Engineer: The target is barstar, the barnase inhibitor, from Micrococcaceae: MRFVEARDVEAEIEAQCDEAQESGKLPLPVYPEPTKDDLMRAFARRLSFPSYFGRNLDAFADAMRDFTYAMTGPSTIILGEHEDMQGTDTMAAVEEILAETEDQASSVFPLEVVVVRAPRA
The starting nanobody, numbered sequentially along its chain: QVQLVESGGGLVQAGGSLRLSCAASGSLSGILVMGWYRQAPGKQRELVAAISSSGTTGYADSVKGRFTISRDNAKNTVYLQMNSLKPGDTAVYYCNLALTRDGARVNYWGQGTQVTVSS

Backbone model:
Amino acid sequence: MRFVEARDVEAEIEAQCDEAQESGKLPLPVYPEPTKDDLMRAFARRLSFPSYFGRNLDAFADAMRDFTYAMTGPSTIILGEHEDMQGTDTMAAVEEILAETEDQASSVFPLEVVVVRAPRA
Amino acid sequence: QVQLVESGGGLVQAGGSLRLSCAASGSLSGILVMGWYRQAPGKQRELVAAISSSGTTGYADSVKGRFTISRDNAKNTVYLQMNSLKPGDTAVYYCNLALTRDGARVNYWGQGTQVTVSS
């Protein structure tokens, strides 16, 4: 899982999407508002989670595993980390789940995760 | 409203061959990928082989050169030809179908078929 620091997070998300596309990967940008609920909804929309998705971390881990079963080609998730979420337990848990999903994804349809965040201080 | 019916599992000696079949029926619009997964006792379910709606195939490293996935679109059936079987291939094999329904990705699974490879 890669971390990219950028002063303009939205612009860097677009650049990472362009890089993924140029490499033959499906870009999946996620840039939520800074609450756990908003984060879960943003993933559900971008990755097309089923309507029964519970918006909690256990449900998120299960939904990410199910997403890997439905992949049709190499993909890159580009997560914009809102400044208000930096260093939170929620963001740490989400990033841990994403790293595990990236490691468990099949080499047939590999998954890359890129986290974009503003520099600290 | 999707049904997957697996067949072709059984007991075979090492070095032998089996052919698994998975027939899909029901509401099949929006198919993304069909595949075979396997799960040995105490292990996580792992991808064995997949075929996308565009016909792109892929295989786990442990089965490359021995297993072949194919699809008959007219019958909505996917096959797994398993040659040069090893005791380590012993598992329950599950058919998977992923499709888009109402803007969401949905997975369907077969009941599983046992493959046992004796040494």
Where does it sit?

Analyst: On the target's helical stretch around D66, Y69 and A70, and on loops carrying S48, V108 and F109. All structures and outcomes here are computed predictions, judged at the interface, not measurements. Each step mutates the parent, the best binder so far.

Engineer: Does G58Y+G103E+R105K enhance affinity over the starting design?

Analyst: No, predicted affinity is greatly diminished, and no reliable pose emerges. In the parent, CDR3's G103 and R105 both hydrogen-bond to target S48 through their backbones. Glutamate may restrict a loop shape that glycine allows.

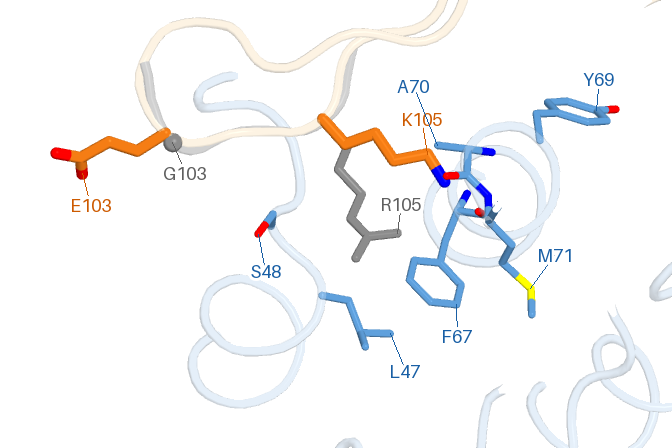
R105K and G103E overlaid on the parent's pose near target S48 and A70, with old side chains gray, new ones orange and target residues blue. In every panel, a dashed line is a polar contact in that particular model; the text follows the consensus of the predictions, so the two can differ.

Engineer: What does V33K+D102G+R105I do to binding?

Analyst: Predicted binding strengthens, so this becomes the parent. In CDR1, V33 contacts only target A70; the longer lysine hydrogen-bonds to the target's Y69 backbone and also reaches M71, T72 and F109. I105 keeps the backbone bond to target S48 but loses F67, while position 102 makes no lasting contact. The lysine plausibly helps, though nothing isolates it.

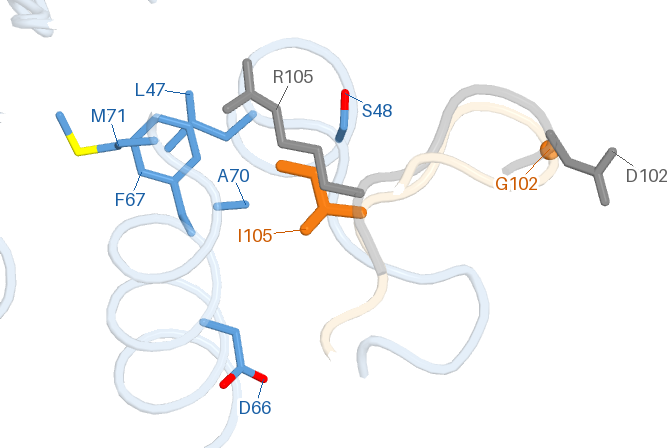
R105I and D102G near target S48, F67 and A70.

Engineer: Would G58R+A98D+N107H mature affinity?

Analyst: No, predicted affinity erodes sharply, with no dependable pose. Aspartate puts a charge where CDR3's A98 rests on target A70, probably a poor match, and histidine replaces N107, which hydrogen-bonds to the target's D66 backbone.

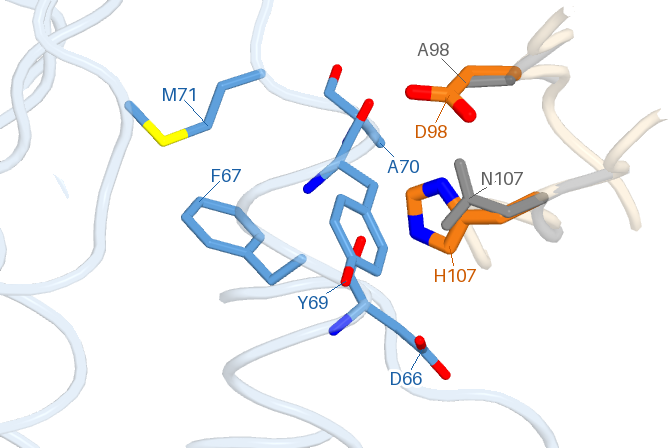
N107H and A98D overlaid on the parent's pose near target D66 and A70.

Engineer: Is affinity enhanced by G30N+K33V+G102D?

Analyst: No, it is predicted to fall steeply, and the pose is uncertain. Positions 30 and 102 have no stable contacts in the parent, so suspicion falls on valine, which cannot make lysine's bond to target Y69.

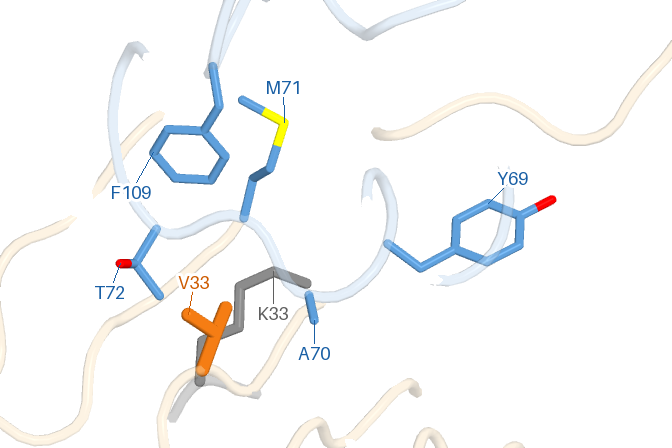
K33V overlaid on the parent's pose near target Y69 and A70.

Engineer: How does K33V+R101L+I105R affect binding?

Analyst: Modelled binding is much weaker. R105 regains target F67, but V33 retains only A70, and the binder's framework L47 loses target F109. Position 101 stays uninvolved. Restoring arginine apparently cannot offset losing lysine.

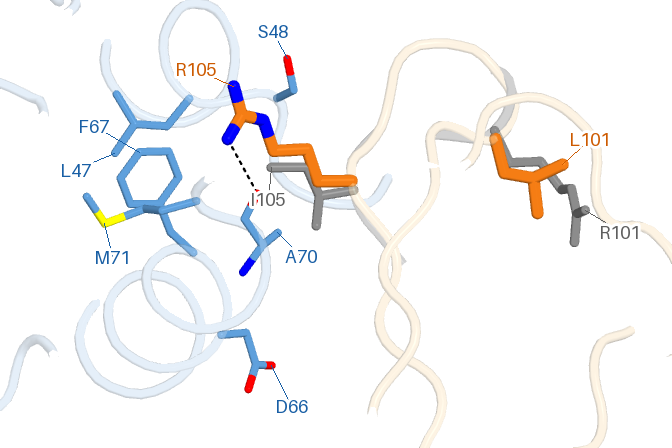
I105R and R101L near target S48, F67 and A70.

Engineer: Is G103H+I105H+N107M affinity-maturing?

Analyst: No, predicted affinity erodes badly and the pose moves. H103 meets target P50, H105 hydrogen-bonds to target D66, and M107 lies against target Y69. But the bonds to the target's S48 and D66 backbones disappear, suggesting that these hold CDR3 in place.

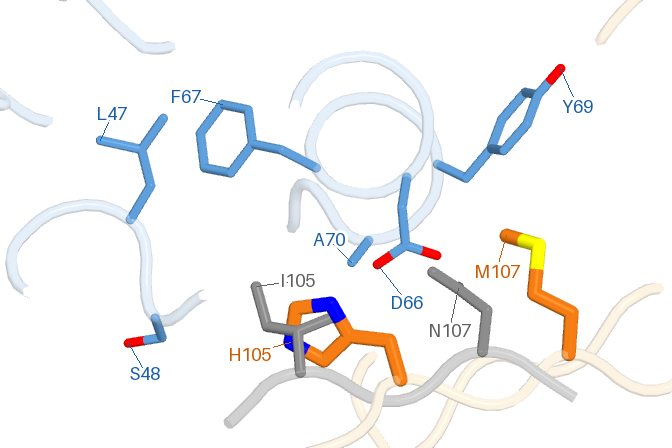
I105H and N107M near target S48, D66 and Y69.

Engineer: Does K33D+R101A+A104G show enhanced affinity?

Analyst: No, the prediction is far weaker, without a credible pose. Short, negative aspartate cannot replace lysine as a donor to the target's Y69 backbone. Glycine also removes the methyl with which A104 meets target P50.

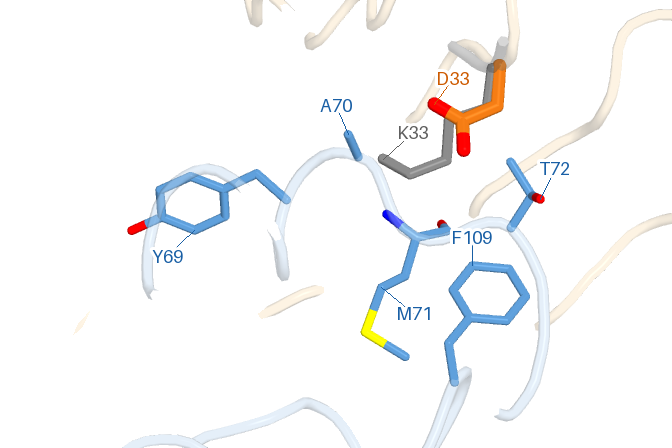
K33D overlaid on the parent's pose near target Y69 and M71.

Engineer: What follows from G58S+N96L+N107Y?

Analyst: Much weaker predicted binding, and no settled pose. G58 in CDR2 and N96 in CDR3 only graze target V108 and Y69, respectively. Bulky tyrosine may not reproduce N107's bond to target D66.

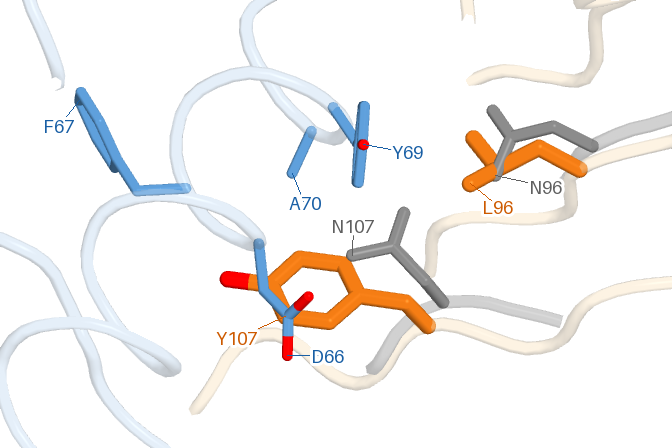
N107Y and N96L near target D66 and Y69.

Engineer: Would K33I+G58N+N96T count as maturation?

Analyst: No, expected affinity drops heavily, and the binder cannot be placed reliably. Isoleucine offers nonpolar bulk but no donor for the target's Y69 backbone, although the two peripheral mutations could contribute too.

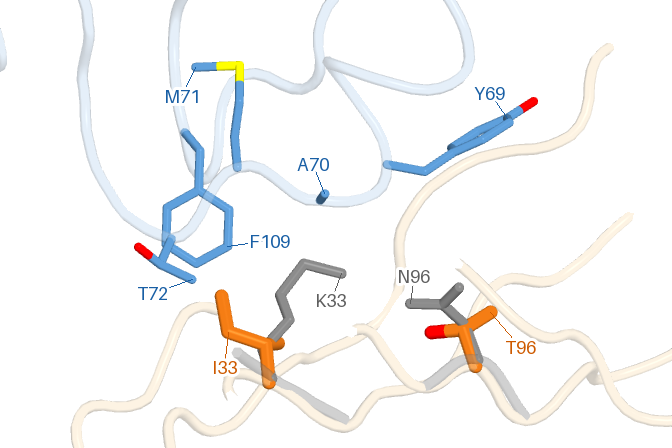
K33I and N96T overlaid on the parent's pose near target Y69 and A70.

Engineer: Does A104G+I105T+N107H improve on the parent's affinity?

Analyst: No, predicted affinity is diminished, and the binder shifts. G104 only brushes target P50, T105 keeps target A70 but loses S48, and H107 trades the bond to target D66 for packing against Y69. Again, a shift accompanies the loss of both CDR3 anchors.

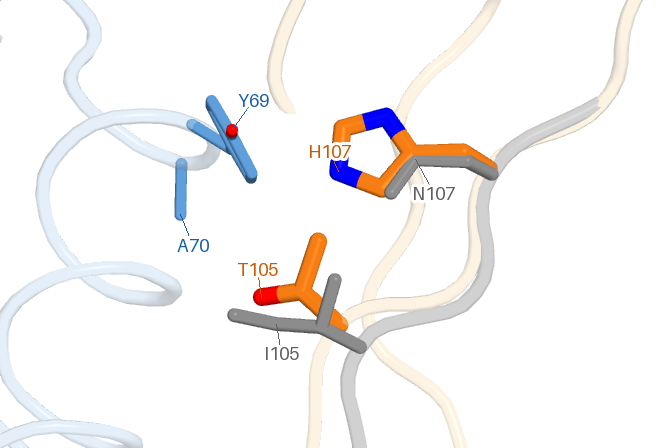
I105T and N107H near target Y69 and A70, with the parent overlaid on the new pose.

Engineer: What consequence does K33G+I105N+N107R have?

Analyst: Predicted binding weakens greatly, leaving no trustworthy pose. Glycine deletes the side chain that bonds to target Y69, while the residues anchoring CDR3 to target S48 and D66 both change. Any of these could be responsible.

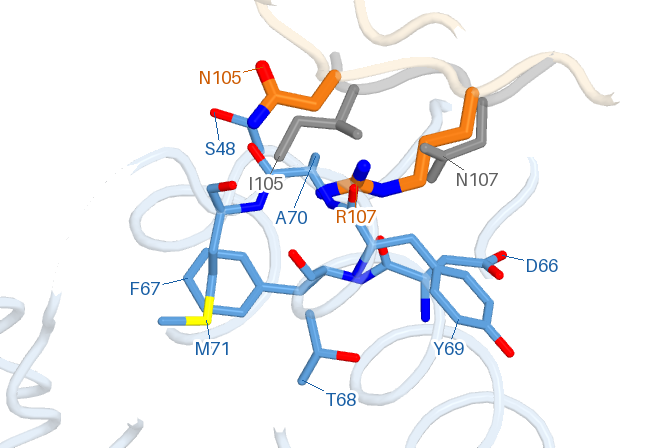
I105N and N107R overlaid on the parent's pose near target S48 and D66.

Engineer: Does L32Q+S52I+A104G mature affinity?

Analyst: Yes, predicted affinity matures, and this is the new parent. In CDR2, S52 has no regular partner, whereas isoleucine packs against target T72, plausibly suiting its methyl group. Position 32 remains marginal, G104 skims target S48, F49 and P50, and K33 gives up packing with target M71, T72 and F109. That broad lysine packing thus seems dispensable.

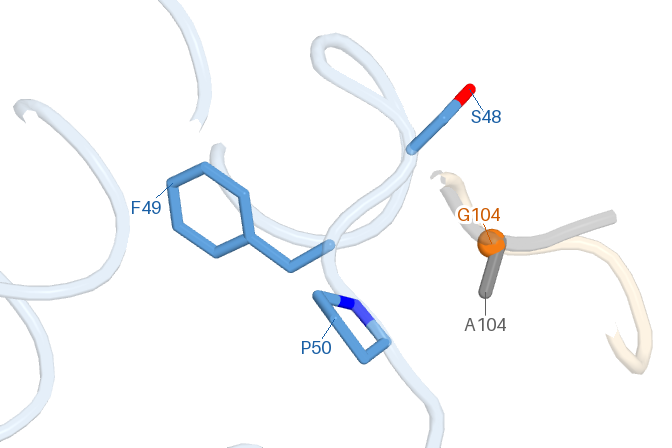
A104G near target S48, F49 and P50.

Engineer: Is affinity enhanced with Q32L+Y59I+R101A?

Analyst: Yes, predicted affinity is enhanced, so these mutations carry forward. K33 gains a hydrogen bond to the target's M71 backbone. The mutated positions' own contacts don't explain the gain: before and after, 32 grazes target T72, 59 grazes target V108, and 101 has no steady partner.

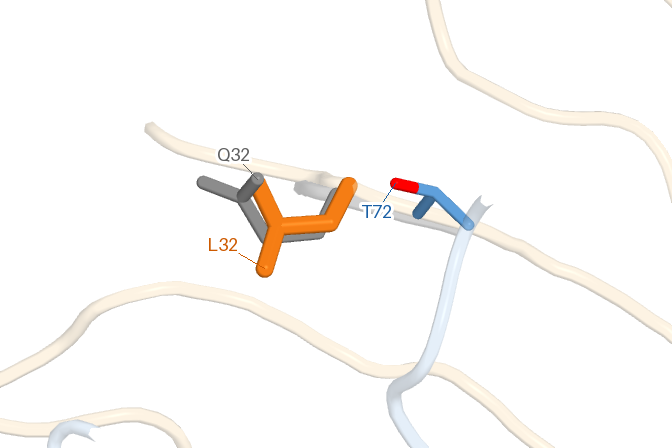
Q32L near target T72.

Engineer: What happens to binding with I52Y+A98L+I105T?

Analyst: It is modelled as far weaker, with no convincing pose. Tyrosine and leucine enlarge side chains already resting on target T72 and A70, so crowding is plausible. Threonine also alters the residue bonded to target S48.

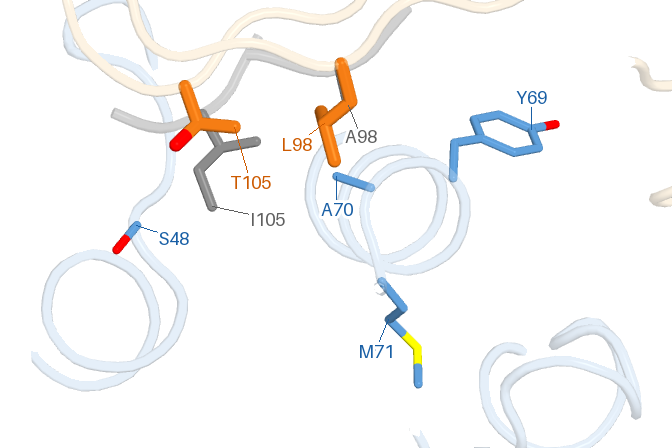
I105T and A98L overlaid on the parent's pose near target S48 and A70.

Engineer: Would K33R+G102L+N107R be a maturing change?

Analyst: No, predicted affinity erodes severely. R33 keeps lysine's bonds to target Y69 and M71, and R107 swaps the backbone bond to target D66 for a salt bridge. L102 loses glycine's faint touch on target S51, though G103 now bonds there. Framework Y37 loses its bond to the target's Y69 backbone. Those lost bonds may outweigh the added contacts.

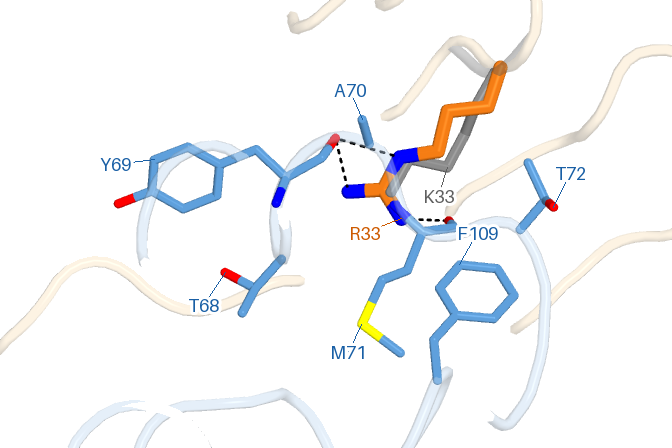
K33R near target Y69, M71 and F109.

Engineer: Does K33L+N96M+N107H enhance affinity?

Analyst: No, computed affinity is much diminished. L33 meets target T72 but loses the bonds to Y69 and M71. H107 lies against target D66 and Y69 without hydrogen-bonding, Y37 loses its bond too, and position 96 stays peripheral. Packing seems a poor substitute for these polar contacts.

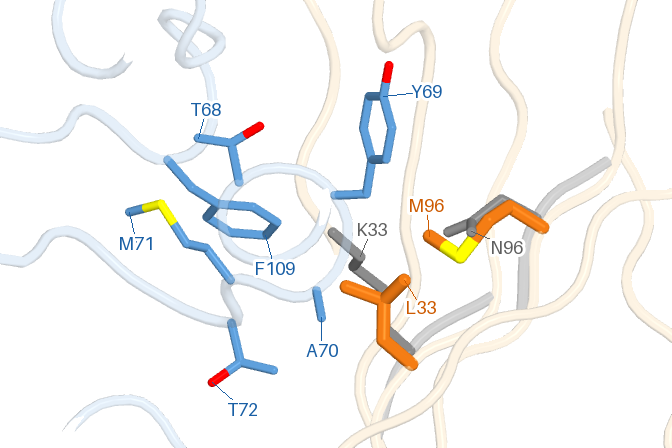
K33L and N96M near target Y69, M71 and T72.

Engineer: How does binding respond to A50G+I52W+G58R?

Analyst: It is predicted to weaken greatly, and the pose is unresolved. Glycine removes the methyl that A50 sets against target F109, while tryptophan and arginine may crowd CDR2 near target T72 and V108.

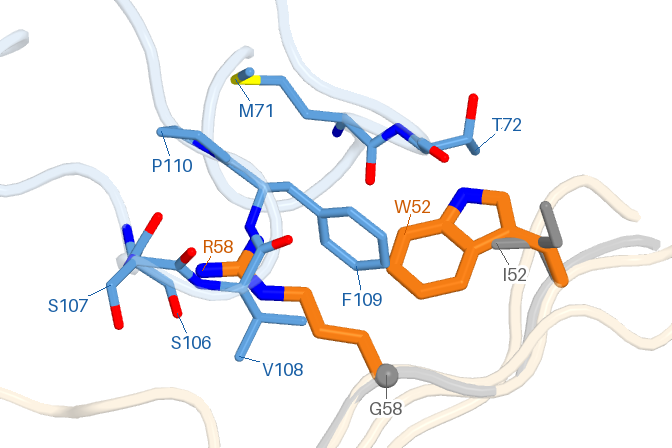
I52W and G58R overlaid on the parent's pose near target T72, V108 and F109.

Engineer: Would I52D+G58L+N107D mature affinity?

Analyst: No, predicted affinity erodes sharply, with no firm pose. D52 replaces nonpolar packing on target T72 with a charge. D107 lacks asparagine's donor group and may repel target D66.

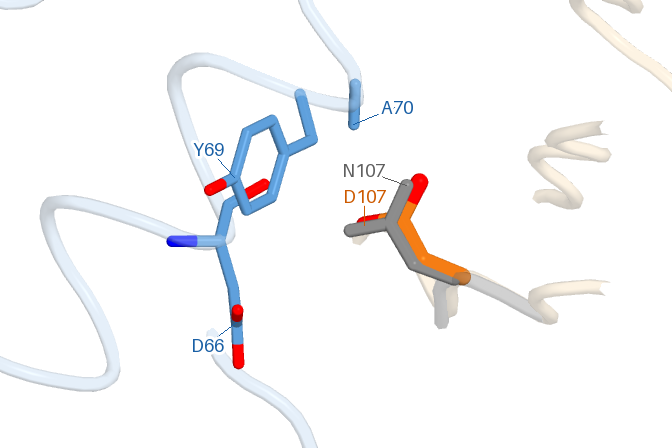
N107D overlaid on the parent's pose near target D66 and Y69.

Engineer: Which design is best overall?

Analyst: The one from step 13, carrying V33K+S52I+Y59I+R101A+D102G+A104G+R105I. Its modelled interface is confident, and its predicted binding is far better than the start's: QVQLVESGGGLVQAGGSLRLSCAASGSLSGILKMGWYRQAPGKQRELVAAIISSGTTGIADSVKGRFTISRDNAKNTVYLQMNSLKPGDTAVYYCNLALTAGGGIVNYWGQGTQVTVSS

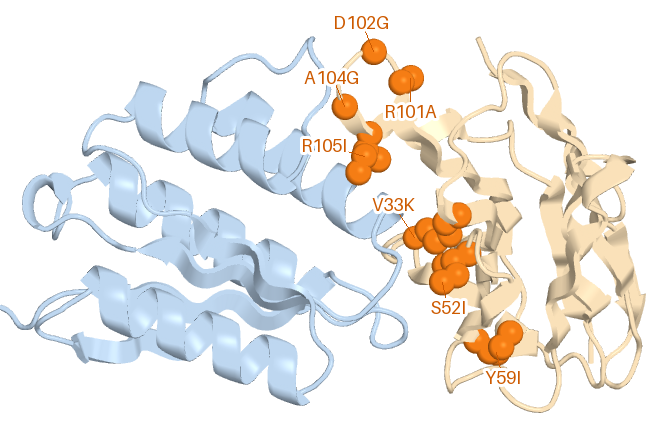
The final complex, with the target pale blue, the binder pale orange and side chains that differ from the start as orange spheres.

Engineer: What does this target want from a binder?

Analyst: The predictions favor hydrogen bonds to its exposed backbone: from lysine at 33 to target Y69 and M71, Y37 to target Y69, asparagine at 107 to target D66, and the backbone of I105 to target S48. Around these, they favor fitted nonpolar packing: isoleucine at 52 on target T72, alanines at 50 and 98 on target F109 and A70, framework L47 on target S106, V108 and F109, and W109 on target Y69.

They disfavor replacing K33, N107 or G58, and putting large aromatics or aspartate at 52, or leucine or aspartate at 98. Since these mutations always come in groups, each individual preference remains an inference.